# Changing a nanobody against 5-carboxymethyl-2-hydroxymuconate delta-isomerase

The target is bacterial 5-carboxymethyl-2-hydroxymuconate delta-isomerase.

Target sequence: MPHFIIDCSADILKKHSVDEIIKQVNSSAISTELFYKNDIKVRVNVFNKYSTGEIKEDFIHVFANIMEGRTMEQKANLSKTIVKDLVSLFPLVPHIGTNVIEFEKASYFNKNMLNPNYKFSMP

Starting nanobody, numbered sequentially along the chain: EVQLVESGGGLVQAGESLRLSCAASGSLSEIFLMGWYRQPPGKQREGVAAIFSNGSTAYAESVKGRFAISKANAKNTVYLQMNSLRPEDTAVYYCKVIDVDDDYWGQGTQVTVSS

In silico complex, binder last:
Amino acid sequence: MPHFIIDCSADILKKHSVDEIIKQVNSSAISTELFYKNDIKVRVNVFNKYSTGEIKEDFIHVFANIMEGRTMEQKANLSKTIVKDLVSLFPLVPHIGTNVIEFEKASYFNKNMLNPNYKFSMP
Amino acid sequence: EVQLVESGGGLVQAGESLRLSCAASGSLSEIFLMGWYRQPPGKQREGVAAIFSNGSTAYAESVKGRFAISKANAKNTVYLQMNSLRPEDTAVYYCKVIDVDDDYWGQGTQVTVSS
Repeated sequence: MPHFIIDCSADILKKHSVDEIIKQVNSSAISTELFYKNDIKVRVNVFNKYSTGEIKEDFIHVFANIMEGRTMEQKANLSKTIVKDLVSLFPLVPHIGTNVIEFEKASYFNKNMLNPNYKFSMP
Repeated sequence: EVQLVESGGGLVQAGESLRLSCAASGSLSEIFLMGWYRQPPGKQREGVAAIFSNGSTAYAESVKGRFAISKANAKNTVYLQMNSLRPEDTAVYYCKVIDVDDDYWGQGTQVTVSS
């Protein structure tokens, strides 16, 4: 159930497609071994209008939304891995970042949890 | 505390060459990437070239085959060899360094290419 929401400036798509960005972030998340690969969800928002301080520049930001229960070290490795892989894909983009936000298990619900025999899976 | 010093900018004629250098000083951690960016008059700052710690490189399409990035690891210095310069290469050129802790920018050096 992790959700990776990617905001980016439109001009980065001159280098790599939306599909390539999705594949990279999906692969980065898989490589951390924190998730079942079929649970990973990745999507991209593309912006034509935005600001980046005094000088308008290209950016990519990943909002990693994951279930609670990972250590701080595991979360830090997740964000670092995503950024390193995105810098390798987009070495000329000046602003690349990732943050990690946790879902509280007690307040999270999905369709499968309507089944009384459902067992909540975590790695 | 970390300082990036660019040099080598100036005024040249179209078709000539320039070599930019950027020396990083201060307490840098492990350098991941060094690069050059440029801001043409009245335009957005854009990436020109980058070099990774392992030596692999990337270039903007507009400079491929004309510009070459290189580094001297022992000096924490990155170079940009700019050949066959064109008037559209006129810009302020900025050095950028990314280490494991942060990213750093130089103050820029002017490159002007006259007809």

All structures and effects described here come from computational prediction, not from measurement.

## 1. I98T, D101G and D103L

The first mutant carried three changes in the nanobody's CDR3. I98 and D101 had no lasting contact with the target, and D103 only grazed target P94.

The calculation disfavored the mutant, which could not be placed on the target with confidence. The sparse original contacts did not explain this, and the starting design remained the parent.

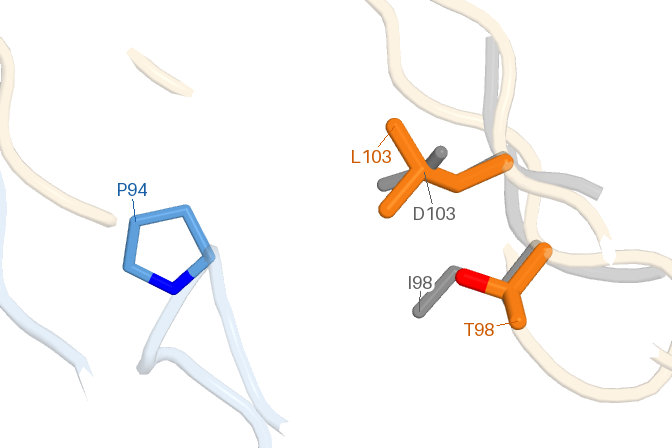
D103L and I98T are shown with target P94, with old side chains in gray, new ones in orange and target residues in blue. Throughout, dashed lines are the polar contacts of just the one model drawn; a bond that most other predictions lack is treated as absent in the text.

## 2. F32L and Y59R

In CDR1, F32 lay against K84 and V87 on a target helix. In CDR2, Y59 brushed target K15 and L92.

Predicted affinity decreased, and no reliable binding mode emerged. Leucine may have covered the helix less fully than the aromatic ring, although Y59R could also have contributed.

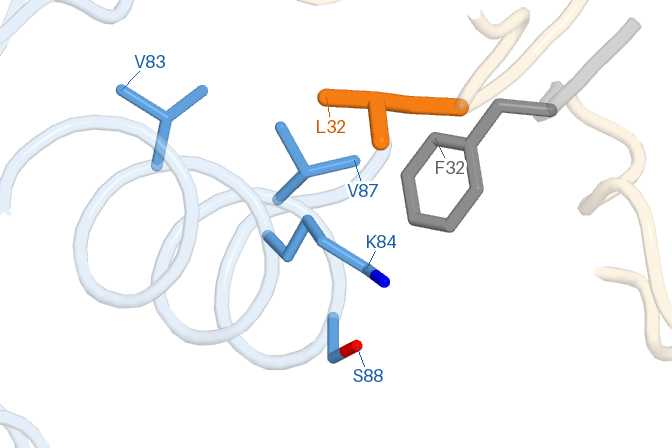
F32L is shown with target V83, K84, V87 and S88.

## 3. F52L and V100D

F52 in CDR2 rested on target V87, S88 and P91, while V100 in CDR3 had no consistent partner.

This mutant was expected to be a stronger binder and became the parent. L52 kept only the contact with S88, but D100 formed salt bridges with target K80 and K84. Framework Q44 also gained a hydrogen bond to the backbone of target K56. Pairing a carboxylate with the lysines was a plausible source of the gain, though neither change was tested alone.

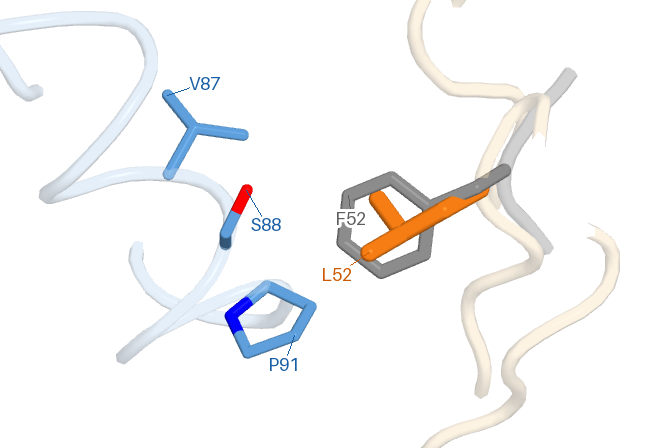
F52L is shown with target V87, S88 and P91.

## 4. L33F and I98K

L33 in CDR1 sat against target P91, and I98 lightly touched target V87.

The pair was disfavored by the calculation, and its position on the target was uncertain. Phenylalanine may have crowded the proline, or lysine may have been ill-suited to a nonpolar spot near the target's own lysines.

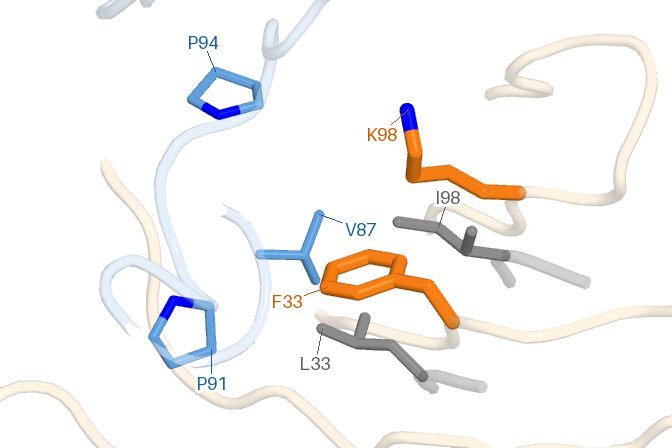
L33F and I98K are shown with target V87, P91 and P94.

## 5. F32R

This single change replaced the nanobody ring that covered target K84 and V87.

Predicted affinity decreased sharply, leaving no dependable model of the complex. Arginine probably sacrificed packing against the valine and the lysine's hydrocarbon stem, while bringing positive charge to an already positive helix.

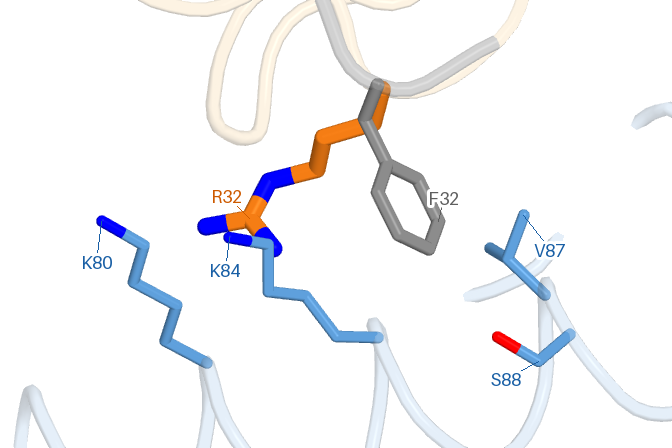
F32R is shown with target K80, K84, V87 and S88, with the mutant overlaid on the parent's pose.

## 6. S56R

S56 in CDR2 had made no persistent contact with the target.

The calculation favored arginine here, and the change was carried forward. R56 formed a hydrogen bond to the backbone of target S88. Elsewhere in the nanobody, I98 settled against target V87, while D100 lost its salt bridge to K80 but retained the one to K84. The long side chain, a good hydrogen-bond donor, apparently reached a backbone acceptor that serine could not.

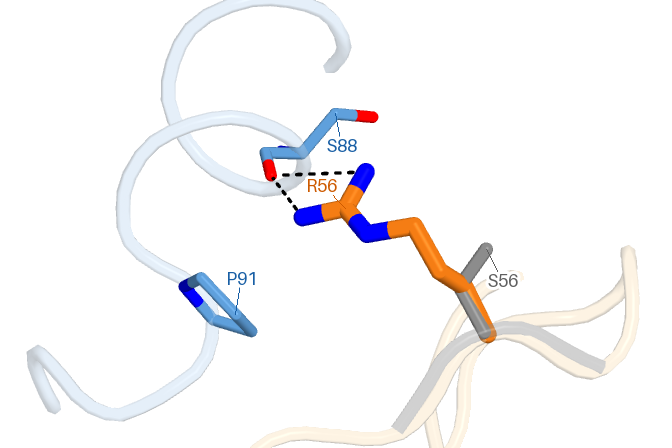
S56R is shown with target S88 and P91.

## 7. D100W

In the parent, D100 of CDR3 formed a salt bridge with target K84.

The mutant was expected to be a weaker binder. W100 lay against both K80 and K84, but without the charge pairing. Since this was the only change, it suggested that a complementary charge was worth more here than a broad aromatic surface.

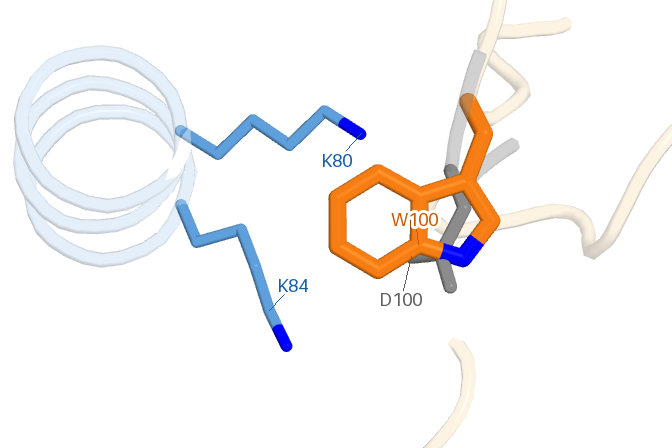
D100W is shown with target K80 and K84.

## 8. R56I and D103E

Nanobody R56 supplied the hydrogen bond to the backbone of target S88, and D103 had only a glancing contact with target P94.

Predicted affinity decreased substantially. I56 found no steady partner, E103 still only grazed P94, and nanobody I98 lost its packing against V87. Isoleucine has no side-chain donor, so the missing hydrogen bond was the likelier cause, although D103E could not be excluded.

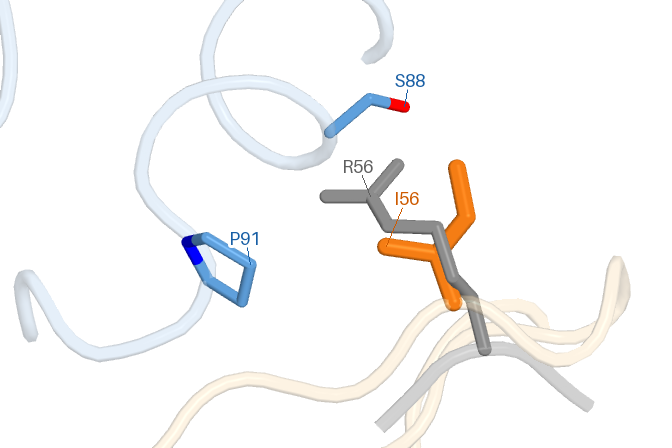
R56I is shown with target S88 and P91.

## 9. F32I and K96W

F32 covered target K84 and V87, while K96 in CDR3 hydrogen-bonded to the backbone of target P94.

The calculation disfavored this combination. I32 kept K84 but lost V87, and W96 leaned on P94 without the hydrogen bond. Elsewhere, framework Y37 switched its hydrogen bond from the backbone of target P91 to that of L92, Q44 met target I55, and D100 regained its salt bridge with K80. These additions apparently did not make up for the losses at the changed positions.

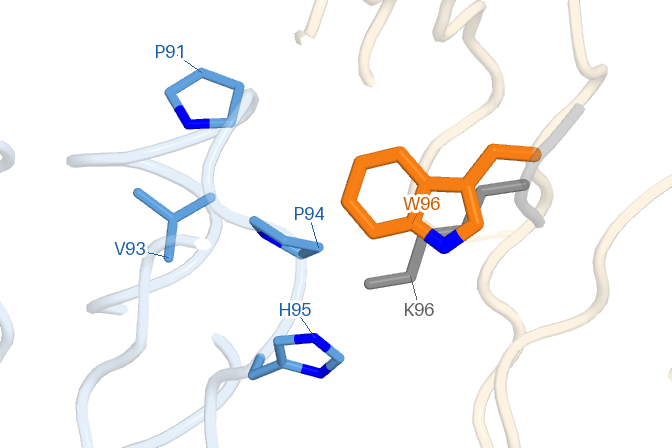
K96W is shown with target P91, V93, P94 and H95.

## 10. E30R, A58V and Y59H

E30 in CDR1 had no regular contact with the target. In CDR2, A58 rested on target P91 and L92, and Y59 skimmed target K15 and L92.

Predicted affinity increased, and all three changes passed into the new parent. R30 still had no steady partner, V58 kept the contacts with P91 and L92, and H59 brushed only L92. In the framework, Q44 gained packing against target E57, and R45 formed a backbone-to-backbone hydrogen bond with target K56. Valine may have filled the space beside the nonpolar loop better than alanine, but its share of the gain could not be separated.

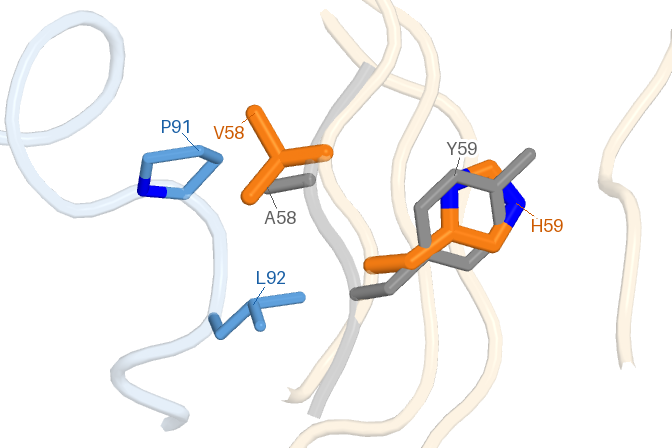
A58V and Y59H are shown with target P91 and L92.

## 11. F32S, L33R and I98P

Three hydrophobic nanobody residues were replaced together: F32 had lain on target K84 and V87, L33 on P91, and I98 on V87.

The result was expected to be a much weaker binder, and it had no well-defined pose. Serine and arginine probably stripped away nonpolar packing, and proline may also have distorted CDR3.

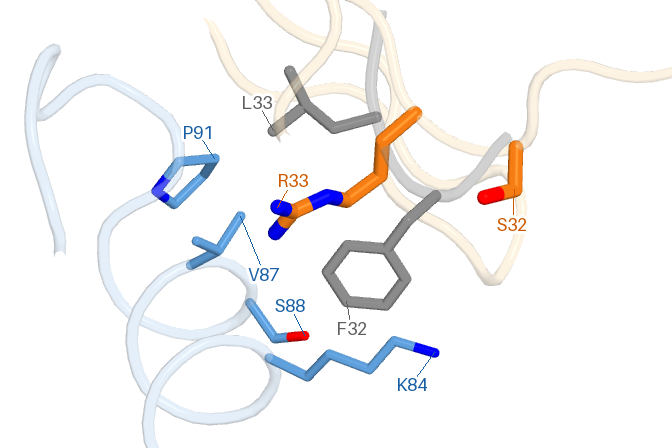
L33R and F32S are shown with target K84, V87, S88 and P91, with the mutant superimposed on the parent's pose.

## 12. A50S and L52Q

Within CDR2, A50 touched target P91 and L52 rested on target S88.

These changes were strongly disfavored by the calculation, and the binding geometry became uncertain. Both introduced polar groups, which may have been costly to bury without hydrogen-bond partners.

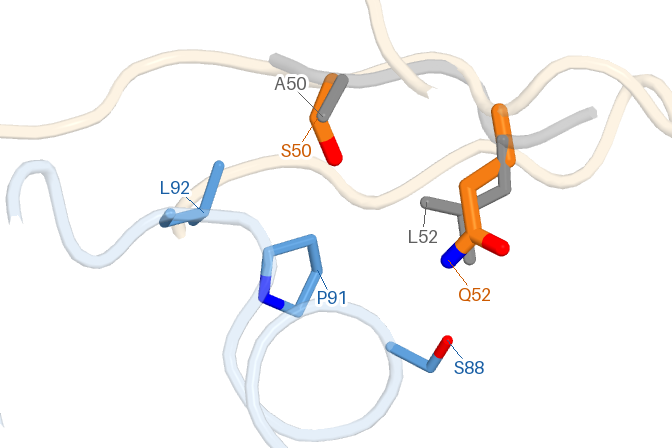
A50S and L52Q are shown with target S88, P91 and L92.

## 13. F32I and L33G

This mutant altered neighbors in CDR1: F32, which contacted target K84 and V87, and L33, which contacted P91.

Predicted affinity decreased steeply, with no trustworthy placement on the target. F32I had retained a pose when paired with K96W in the previous parent, hinting that removing the leucine side chain added to the damage.

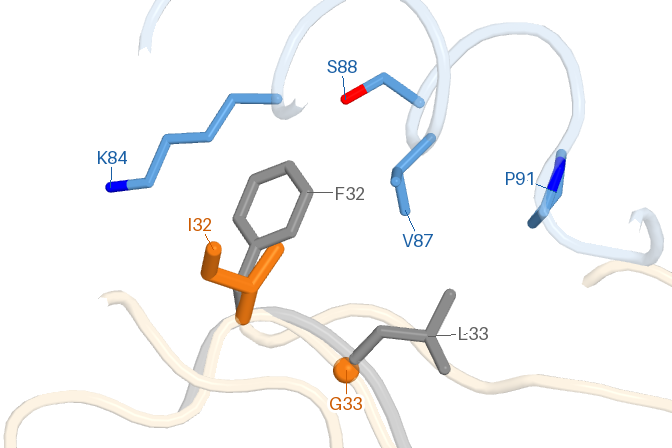
F32I and L33G are shown with target K84, V87, S88 and P91, with the mutant laid onto the parent's pose.

## 14. H59Y, I98T and D100I

Nanobody H59 grazed target L92, and I98 lay against V87. D100 made a salt bridge with target K84 and a backbone hydrogen bond to K80.

The calculation strongly disfavored the mutant and gave no convincing arrangement of the two proteins. Loss of the carboxylate probably contributed, as with D100W, and threonine offered V87 less nonpolar surface. The effect of restoring tyrosine was unresolved.

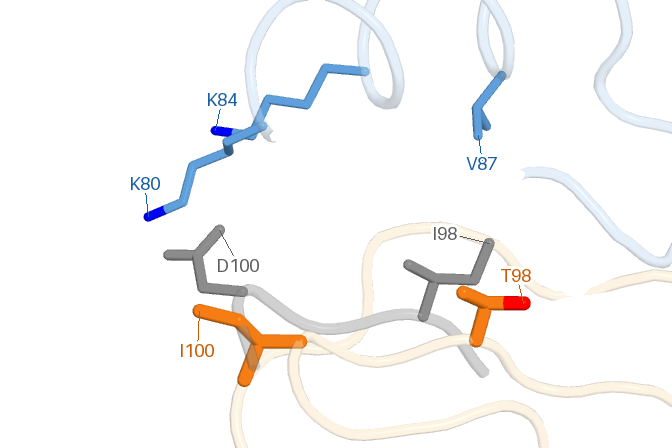
D100I and I98T are shown with target K80, K84 and V87.

## 15. R56H and I98L

In the parent, R56 hydrogen-bonded to the backbone of target S88, and I98 sat on target V87.

A much weaker binder was expected from this pair. L98 preserved the contact with V87, whereas H56 made no lasting contact. Histidine can donate a hydrogen bond but was probably too short to reach, in keeping with serine and isoleucine at this position. A cost from I98L remained possible.

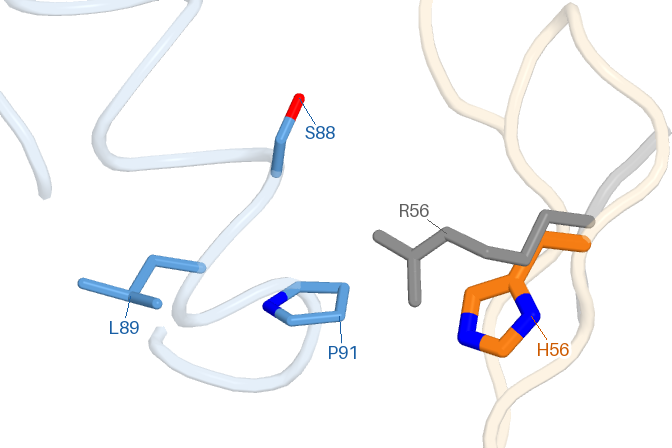
R56H is shown with target S88, L89 and P91.

## 16. L33V and D100Y

Nanobody L33 packed against target P91, while D100 engaged target K80 and K84.

Predicted affinity decreased greatly, and the complex could not be modelled with confidence. Tyrosine removed the negative charge beside the lysines, and the shorter valine may have fallen short of the proline. Either or both could have been responsible.

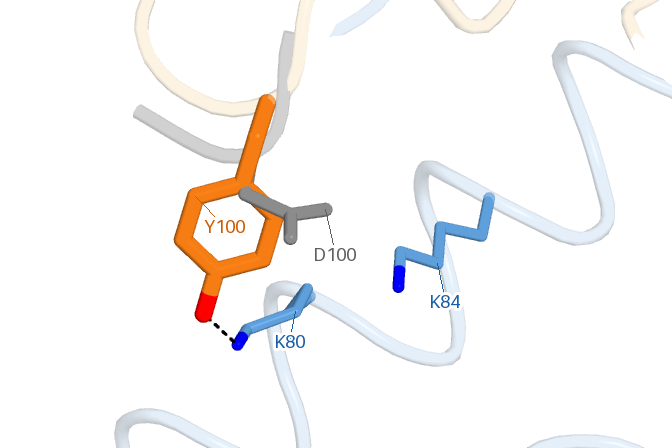
D100Y is shown with target K80 and K84.

## What the predictions favor against this target

The best design was mutant 10, carrying E30R, F52L, S56R, A58V, Y59H and V100D. It was expected to be a much stronger binder than the starting nanobody, with moderate confidence in the modelled interface.

Final sequence: EVQLVESGGGLVQAGESLRLSCAASGSLSRIFLMGWYRQPPGKQREGVAAILSNGRTVHAESVKGRFAISKANAKNTVYLQMNSLRPEDTAVYYCKVIDDDDDYWGQGTQVTVSS

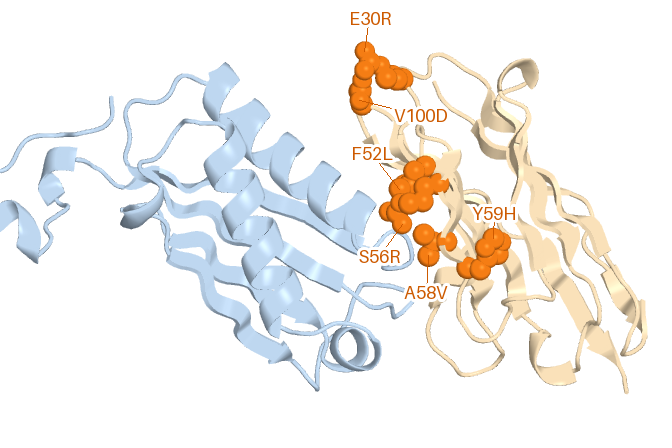
The final complex is shown with the target in pale blue, the nanobody in pale orange and the side chains that differ from the start as orange spheres.

Along the target helix bearing K80 to S88, the predictions favored an aromatic nanobody F32 over K84 and V87, an aliphatic I98 beside V87, an acidic D100 facing the lysines, and the long donor R56 reaching the backbone of S88. Single changes supported the choices at positions 32, 56 and 100, while the other preferences rested on combined changes.

Around target S88, P91 and L92, they favored compact nonpolar side chains: nanobody L33, A50, L52 and V58. Nanobody Y37 and K96 hydrogen-bonded to the backbone of the target's P91–P94 loop, and W105 lay against P94. Framework Q44, R45 and Y94 met the target's I55–D58 loop, where R45 paired with E57. These framework residues were never varied, so their importance was untested.

The predictions argued against shrinking F32 or making it positive, neutralizing D100, shortening R56, and placing polar groups in the nonpolar patch. Added bulk did not appear to compensate for a lost salt bridge or hydrogen bond.